Substitutions in a nanobody against a Phaeodactylibacter RelE/ParE family toxin

The site on this type II toxin-antitoxin system RelE/ParE family toxin from Phaeodactylibacter posed a mixed chemical problem. An acidic loop, a group of basic side chains and a hydrophobic patch all lay within reach of one nanobody (VHH), which had to cover nonpolar surface without leaving buried charges unpaired. All structures and binding effects described here were computed rather than measured.

Target sequence: MVKKYKVRITPKARQDLSQIVQYLRRSESNTVATNVKRGIMEAIGRLETYPESHEAFKEISTEQVVFRRMLKWEYKIVYTVDKEELVVLVVKIYHSHQRQEEIIDELKS

Starting nanobody: DVQLQASGGGSVQAGGSLRLSCVASQNIFSFFTLGWYRQVPGSQRERVALIFGDVTNYAGSVEGRFTISRDNAKNSIYLQMNNLKPEDSAVYYCRAGHSDSYWGQGTQVTVSS

Modelled complex:
């Protein structure tokens, strides 16, 4: 039986996405920004099934918190899974060129 | 080893109010599903209220009377319980969940007629 998860984006991750969209509007076009936003949101939506099929993000996971990571194009989407309440929380969205130690520091704060 | 400390229970007459608090030992609330559950002896633990991301969800029996809230700076969640009824009497537990669940020890709420 395939379990269906409620997928939600934290306020911080929503801010991340807004910043990506704003950057793309300035550096590319409104069309590119809209397409990237839609693609990221569609990828996030697919986490409602089999959210544990993506690899654990061991570099930032701790004994207390297991983070998972999904790729969409050059964007990385970091999330957690609550198997009891069937909830996926997207906690960070970032471009692959962003330094990983900054991401780790932010998630630990 | 995440520890949750629940407090704020007590005895109150029907119609009264109580506010429950749950404090986490570590700064982890942003990444978890957080919630309050309650249990009377001999029954299964039931969900009362959840908060995940910016969404809240309530059991039908408490909707409009109870409010869950979160203060990430204090690593705390709260349950404001208004217009309490005798059927709200139970041990209340807080939970922080991801792949495993972390539970508080519980705090007793007793509502008298």
């Amino acid at each position: 039986m395939v379990k269906k998860y409620k997928v939600r984006i934290t306020p911080k991750a929503r801010q991340d996405l807004s910043q990506i969209v704003q950057y793309l509007r300035r550096s590319e076009s409104n069309t590119v920004a809209t397409n990237v936003k839609r693609g990221i949101m569609e990828a996030i939506g697919r986490l409602e099934t089999y959210p544990e099929s993506h690899e654990a993000f061991k570099e930032i996971s701790t004994e207390q918190v297991v983070f998972r990571r999904m790729l969409k194009w050059e964007y990385k989407i970091v999330y957690t899974v609550d198997k009891e309440e069937l909830v996926v929380l997207v906690v960070k969205i970032y471009h692959s060129h962003q330094r990983q130690e900054e991401i780790i520091d932010e998630l630990k704060s | 080893d995440v520890q949750l400390q629940a407090s704020g229970g007590g005895s109150v007459q029907a119609g009264g109010s109580l506010r429950l608090s749950c404090v986490a030992s570590q700064n982890i609330f942003s990444f978890f599903t957080l919630g309050w559950y309650r249990q009377v002896p001999g029954s299964q633990r039931e969900r009362v209220a959840l908060i995940f991301g910016d969404v809240t969800n309530y059991a039908g029996s408490v909707e409009g009377r109870f409010t869950i809230s979160r203060d990430n700076a204090k690593n705390s969640i709260y349950l404001q319980m208004n217009n309490l009824k005798p059927e709200d009497s139970a041990v209340y537990y807080c939970r922080a969940g991801h792949s495993d669940s972390y539970w508080g020890q519980g705090t007793q709420v007793t509502v008298s007629s």

Numbering is sequential along each chain and follows no antibody scheme. In the starting model, binder F31 in CDR1 lay on the hydrophobic patch around target V65, F67 and V91, while CDR2 faced target R8, P11 and R14. Binder T33, Y37, R47, R95 and S101 engaged the acidic loop at target D82, E84 and E85. Each candidate was made from the best design so far, called the parent, and compared with it.

1. The Q26→N + D54→V variant was predicted to bind far less tightly than the parent. In CDR2, D54 had formed a salt bridge with target R14 and rested against target P11, whereas Q26 in CDR1 had no stable contact. The variant could not be placed reliably on the target. Loss of the charge pair was the likelier cause, although the substitutions were not separated, and neither was kept.

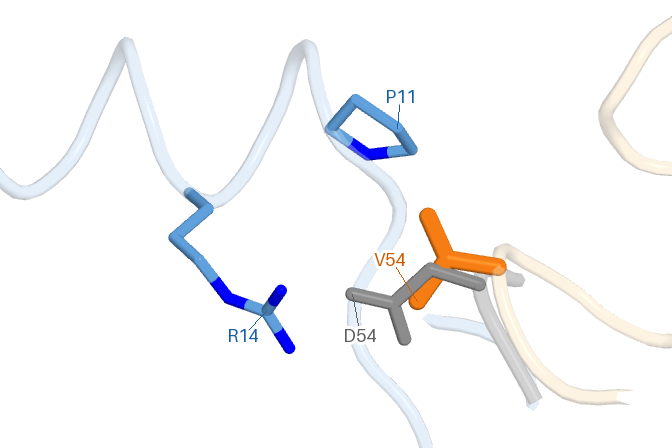
Binder D54→V near target P11 and R14, with the old side chain in gray, the new one in orange and target residues in blue. These views use one predicted model apiece and draw its polar contacts as dashes; the text follows the consensus of the predictions, so the two can differ.

2. F31→I + H98→S raised the predicted affinity. In CDR1, I31 retained the hydrophobic contacts with target V65, F67 and V91 and the backbone hydrogen bond to target T80, but no longer reached target L107. In CDR3, S98 kept a hydrogen bond to the backbone of target Q64 and gave up contacts with target V65, V66 and K83, while binder S99 settled against V66. Smaller side chains may have let the loops seat better. This candidate became the parent.

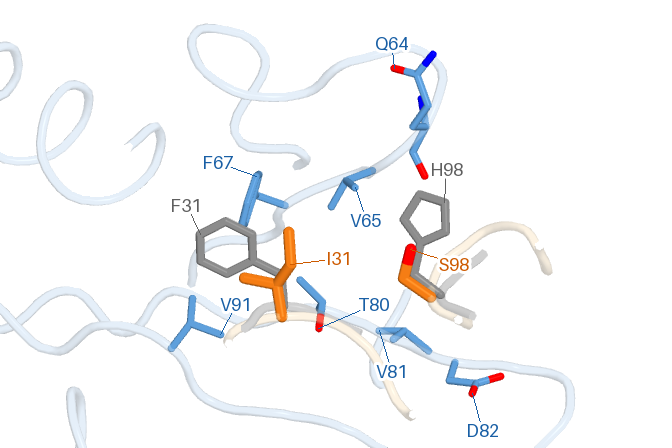
Binder F31→I + H98→S with target Q64, V65, F67, T80, V81, D82 and V91.

3. Once T33→I was made, the modelled grip was far looser than the parent's. T33 in CDR1 had hydrogen-bonded to target D82 and lain against both it and target E85. No dependable complex emerged for the variant, which was discarded. Isoleucine is bulkier and lacks the hydroxyl, so it probably fitted poorly between these carboxylates.

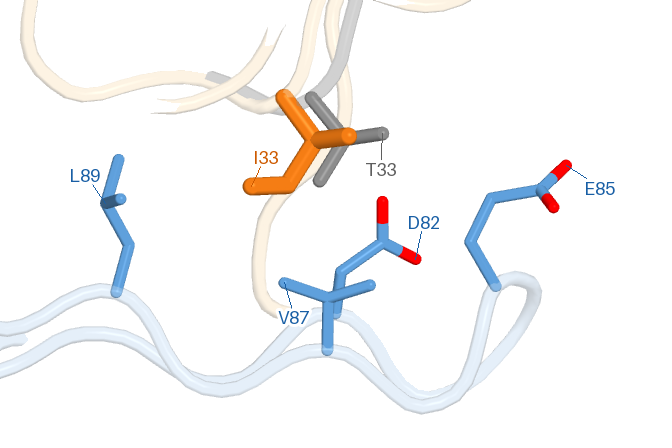
Binder T33→I with target D82, E85, V87 and L89.

4. D54→M was evaluated and predicted to bind far more weakly than the parent. Methionine has no charge with which to replace the aspartate's salt bridge to target R14, and the binding geometry again became uncertain. Together with candidate 1, this suggested that a hydrophobic side chain could not stand in for the acid. D54 was retained.

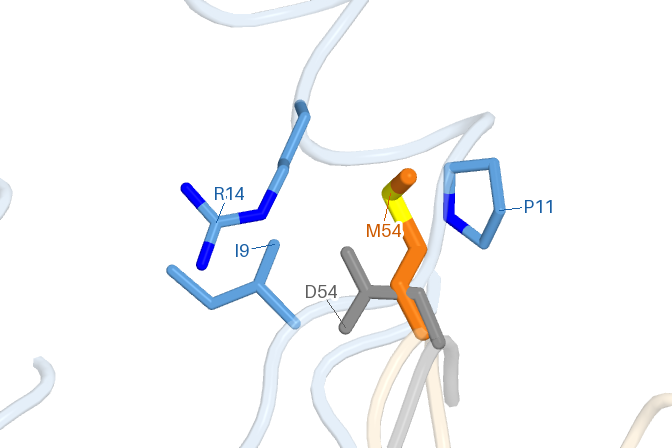
Binder D54→M with target I9, P11 and R14.

5. Carrying V55→S, the binder was improved in predicted binding. This CDR2 position exchanged a nonpolar contact with target R8 for a hydrogen bond, plausibly a better match for arginine's polar end. Binder D54 regained contact with target P11 and binder Y102 bonded to the backbone of target Q64, while binder Y37 lost its packing against target E85. The substitution was carried forward.

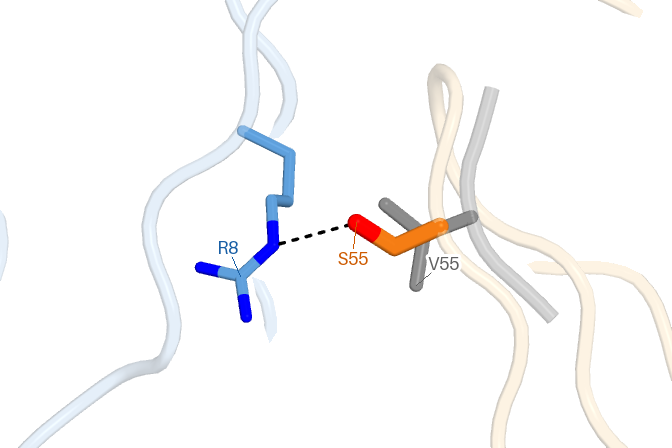
Binder V55→S beside target R8.

6. The F32→Y variant was expected to bind about as well as the parent. Either ring at this CDR1 position lay against target V65, and the added hydroxyl found no partner. Contacts elsewhere shifted in both directions without evident net benefit, so F32 stayed.

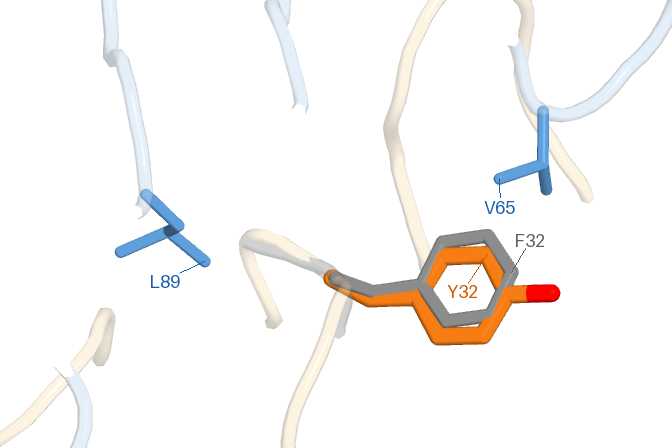
Binder F32→Y with target V65 and L89.

7. I28→A + S98→T left the computed affinity about unchanged. In CDR1, I28 had made no lasting contact, and A28 only grazed target L107 and S109. T98 preserved serine's hydrogen bond to the backbone of target Q64, consistent with their shared hydroxyl, although binder I31 lost contact with target V65. The parent was kept.

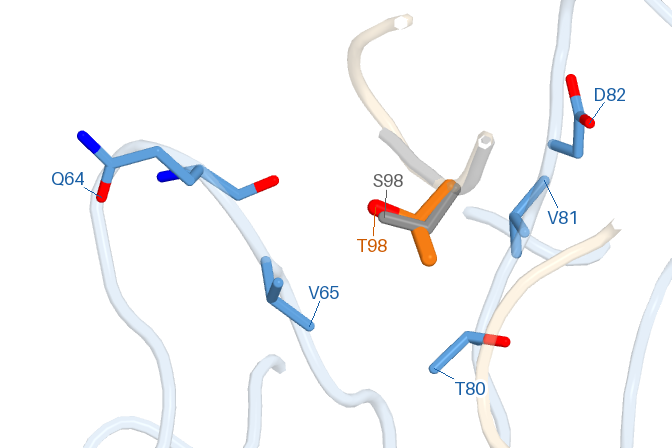
Binder S98→T with target Q64, V65, T80, V81 and D82.

8. With D54→E + Y102→W in place, the binder was predicted to grip about as tightly as the parent. E54 maintained the salt bridge to target R14 and the contact with target P11, suggesting that charge mattered more than length here. In CDR3, W102 still leaned on target Q64 but lost tyrosine's hydrogen bond to its backbone. Neither substitution was adopted.

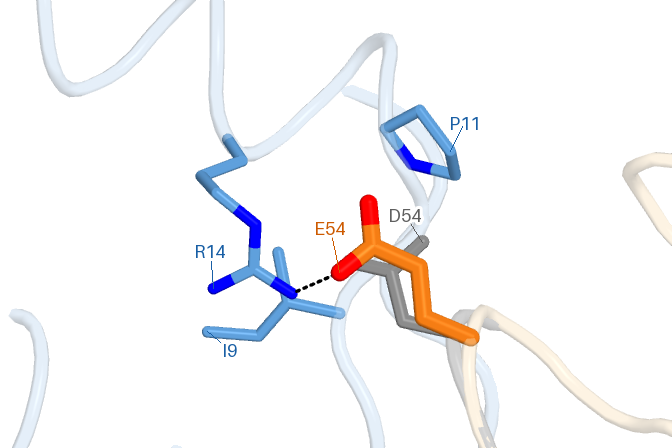
Binder D54→E with target I9, P11 and R14.

9. On evaluation, S30→K + F32→W was predicted to bind more weakly than the parent. In CDR1, S30 had only brushed target T10 and L89, whereas K30 hydrogen-bonded to target S109, and W32 kept the contact with target V65. However, binder I31 lost its backbone hydrogen bond to target T80, and binder Y102 its bond to target Q64. Larger neighbours on both sides may have displaced I31. The pair was dropped.

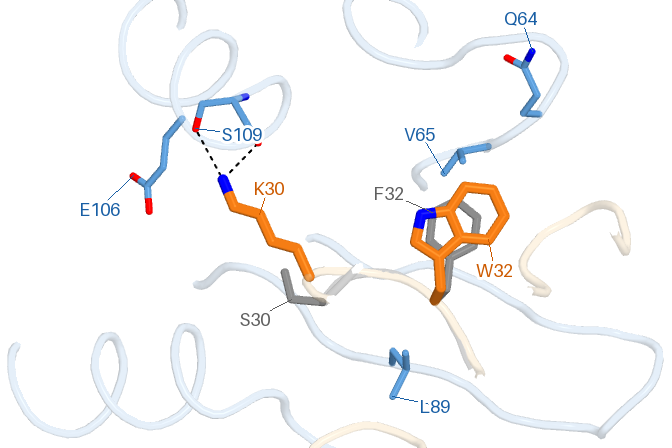
Binder S30→K + F32→W with target Q64, V65, L89, E106 and S109.

10. Carrying N57→E + D100→R, the binder showed better predicted binding than the parent. N57 in CDR2 had lacked a consistent partner, but E57 lay along target K6 and formed a salt bridge with it. In CDR3, R100 only skimmed target E63 and Q64, as D100 had. The new salt bridge offered the clearest explanation, though reversing the charge near E63 may also have helped. Both substitutions entered the parent.

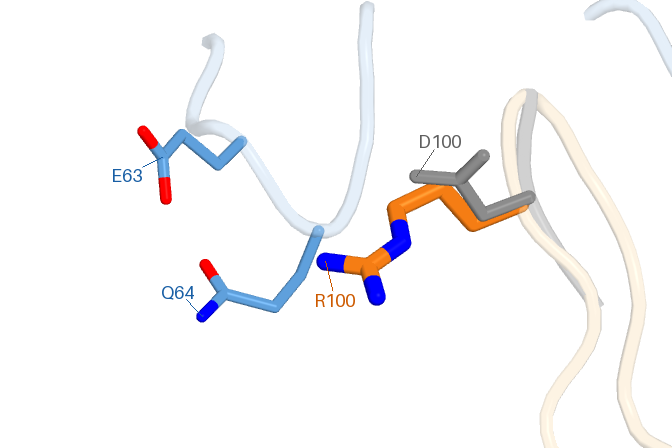
Binder D100→R near target E63 and Q64.

11. The S30→A + G97→I variant was expected to bind far less tightly than the parent. S30 had been at the fringe of target T10 and V91, and G97 in CDR3 at the fringe of target D82. The variant had no trustworthy placement, so its contacts could not explain the result. A branched side chain replacing glycine might have crowded the acidic loop or distorted CDR3. The parent stood.

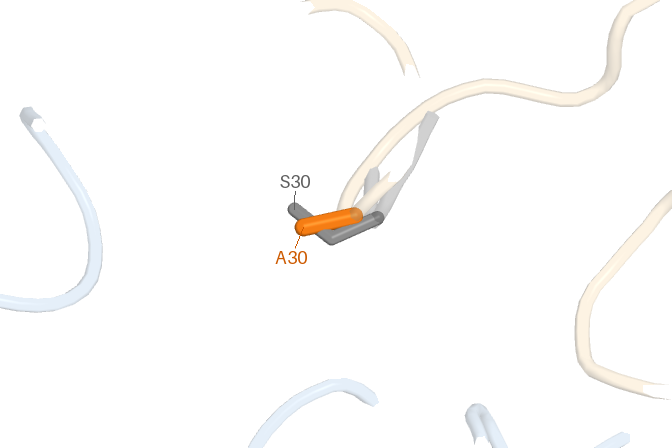
Binder S30→A, with no target residue close enough to be drawn.

12. R95→L sharply lowered the predicted affinity. At the base of CDR3, R95 had formed salt bridges with target D82 and E84, whereas leucine merely touched target E85. Binder T33 also lost its packing against D82, and binder S99 its backbone pairing with target V81. Removing the countercharge from the acidic loop probably drove the decline, and R95 was retained.

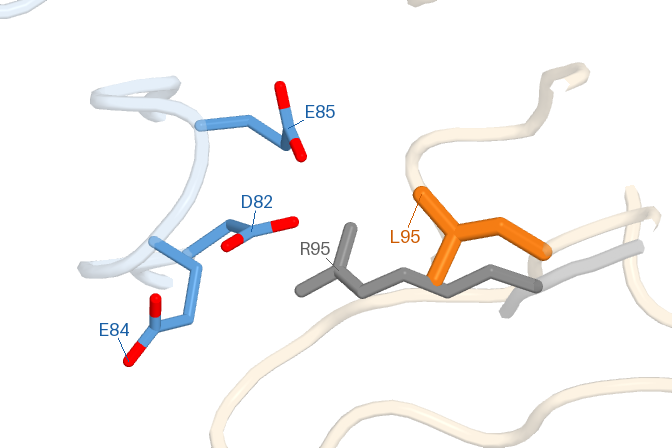
Binder R95→L with target D82, E84 and E85.

13. Once F32→V + S99→G was introduced, the modelled grip was looser than the parent's. V32 scarcely reached target V65, on which the phenyl ring had rested. In CDR3, G99 kept the backbone pairing with target V81 but lost serine's packing against target V66 and its hydrogen bond to that residue's backbone. Either truncation could have been responsible, and neither was kept.

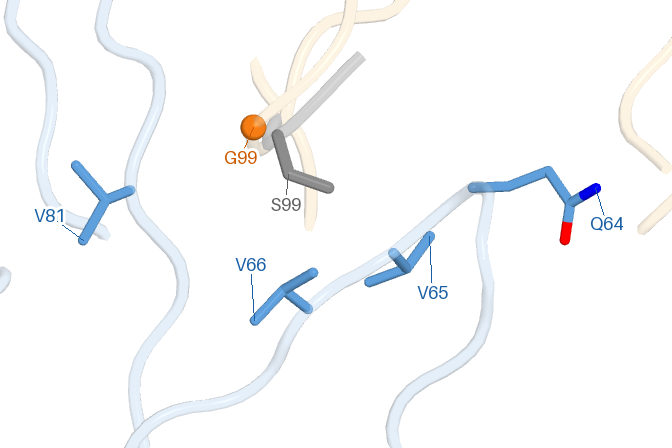
Binder S99→G with target Q64, V65, V66 and V81.

14. R95→K + Y102→M was evaluated and computed to bind more weakly than the parent. K95 bridged to target E84 and E85 instead of D82 and E84, while M102 preserved the contact with target Q64. Positive charge alone may have been insufficient, with arginine's broad guanidinium group better suited to reaching D82, although a cost from methionine could not be excluded. The parent was unchanged.

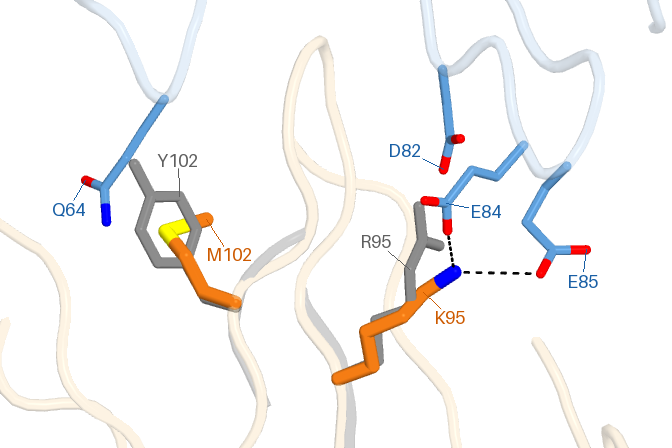
Binder R95→K + Y102→M with target Q64, D82, E84 and E85.

15. Carrying S98→Y + R100→Y, the binder was greatly impaired in predicted binding. S98 touched the target only lightly in this parent, whereas Y98 lay against target Q64 and V65 and hydrogen-bonded to the backbones of target Q64 and K83. Yet binder S99 lost its hold on target V66, echoing the starting arrangement with H98 and suggesting that a ring here displaced its neighbour. Y100 remained peripheral but removed the positive charge near target E63, which may also have mattered. Both were rejected.

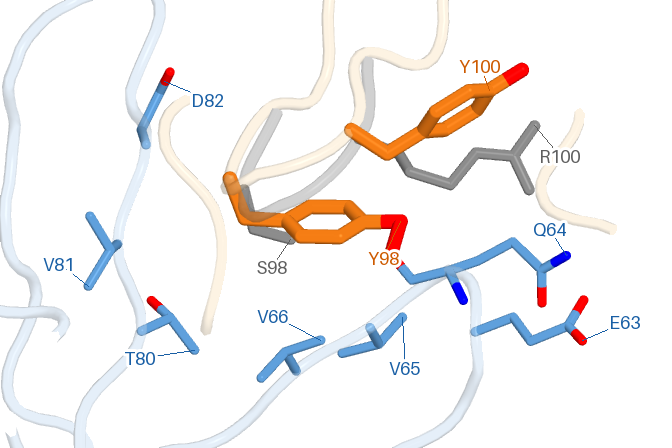
Binder S98→Y + R100→Y with target E63, Q64, V65, V66, T80, V81 and D82.

16. The F52→L + G53→Y variant was predicted to bind far less tightly than the parent. In CDR2, F52 had covered target K6, R8 and V87, which leucine hardly reached. G53 had only grazed target L89, while Y53 pressed against target T10, P11 and L89. Binder I31 meanwhile lost its contacts with target T80 and V91, and binder T33 its packing against target D82. The added bulk may have levered CDR1 away, compounding the loss of the ring at position 52. The pair was not kept.

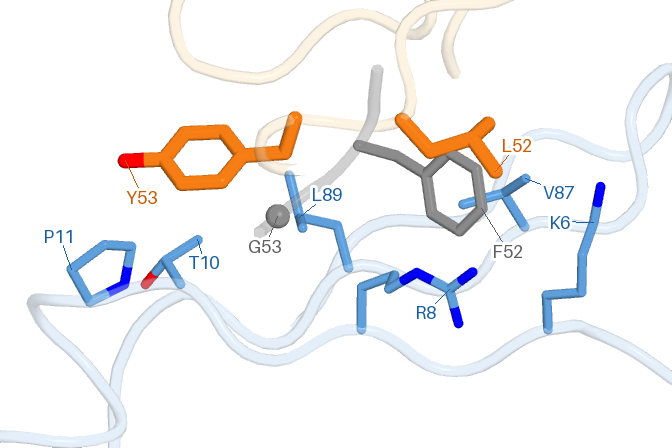
Binder F52→L + G53→Y with target K6, R8, T10, P11, V87 and L89.

17. G53→I + S55→G greatly lowered the computed affinity. I53 gained contact with target P11, while G55 forfeited the hydrogen bond to target R8, which instead formed salt bridges with binder D54 and E57. Binder I31 again lost target T80 and V91. That recurrence pointed to bulk at position 53 disturbing CDR1, although the position was never changed alone. The parent was retained.

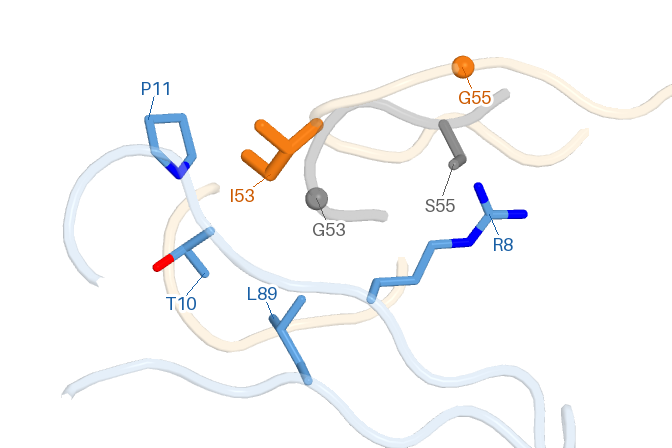
Binder G53→I + S55→G with target R8, T10, P11 and L89.

18. Once F52→Y was made, the binder was expected to grip about as tightly as the parent. Tyrosine preserved the ring's contacts with target K6, R8 and V87 and also reached target L89, without evident benefit. The shared aromatic face appeared sufficient, and F52 stayed.

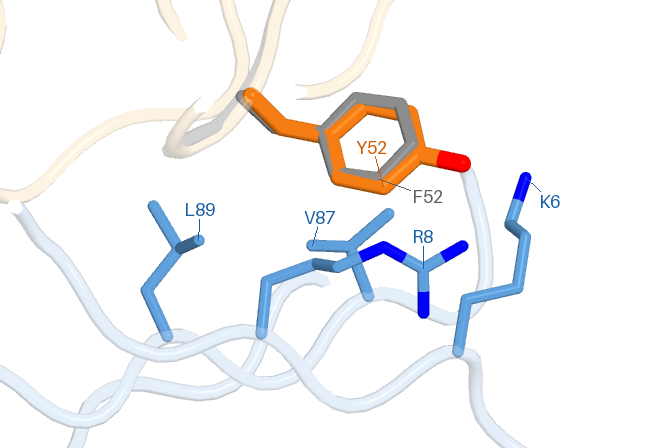
Binder F52→Y with target K6, R8, V87 and L89.

The best design overall was candidate 10, which carried F31→I + V55→S + N57→E + H98→S + D100→R relative to the start. It was predicted to bind far better than the starting nanobody, and its interface was modelled with confidence.

Final nanobody: DVQLQASGGGSVQAGGSLRLSCVASQNIFSIFTLGWYRQVPGSQRERVALIFGDSTEYAGSVEGRFTISRDNAKNSIYLQMNNLKPEDSAVYYCRAGSSRSYWGQGTQVTVSS

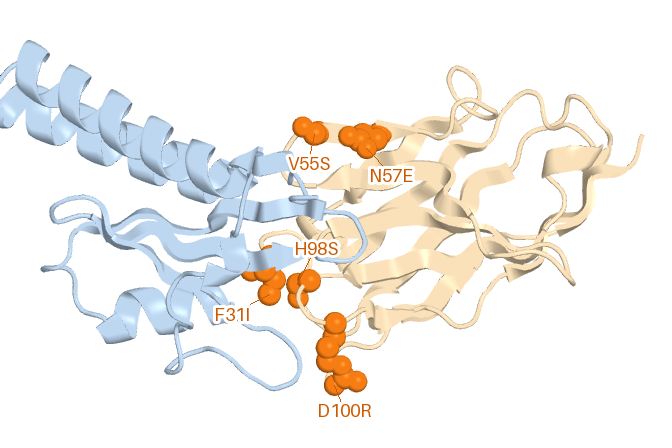
The whole final complex, with the target in pale blue, the binder in pale orange and the side chains that differ from the start as orange spheres.

The predictions favored a binder that matched each charged region of the target. At the acidic loop of target D82, E84 and E85, they favored arginine at binder position 95 and threonine at 33, supported by the unvaried Y37, R47, L50 and S101. Across the basic region, they favored either acid at binder position 54 for target R14, a small hydroxyl side chain at 55 for target R8, and an aromatic ring at 52. Glutamate at 57, opposite target K6, was favored jointly with arginine at 100.

Around the hydrophobic patch, the preferred binder combined isoleucine at 31, phenylalanine or tyrosine at 32, serine or threonine at 98, and serine at 99. The predictions argued most directly against nonpolar replacements at 33, 54 and 95. On the evidence of paired substitutions, they also argued against bulky replacements for G53 and G97 and against a ring at 98. New contacts from a larger side chain tended not to help when they came at the expense of binder I31 or S99.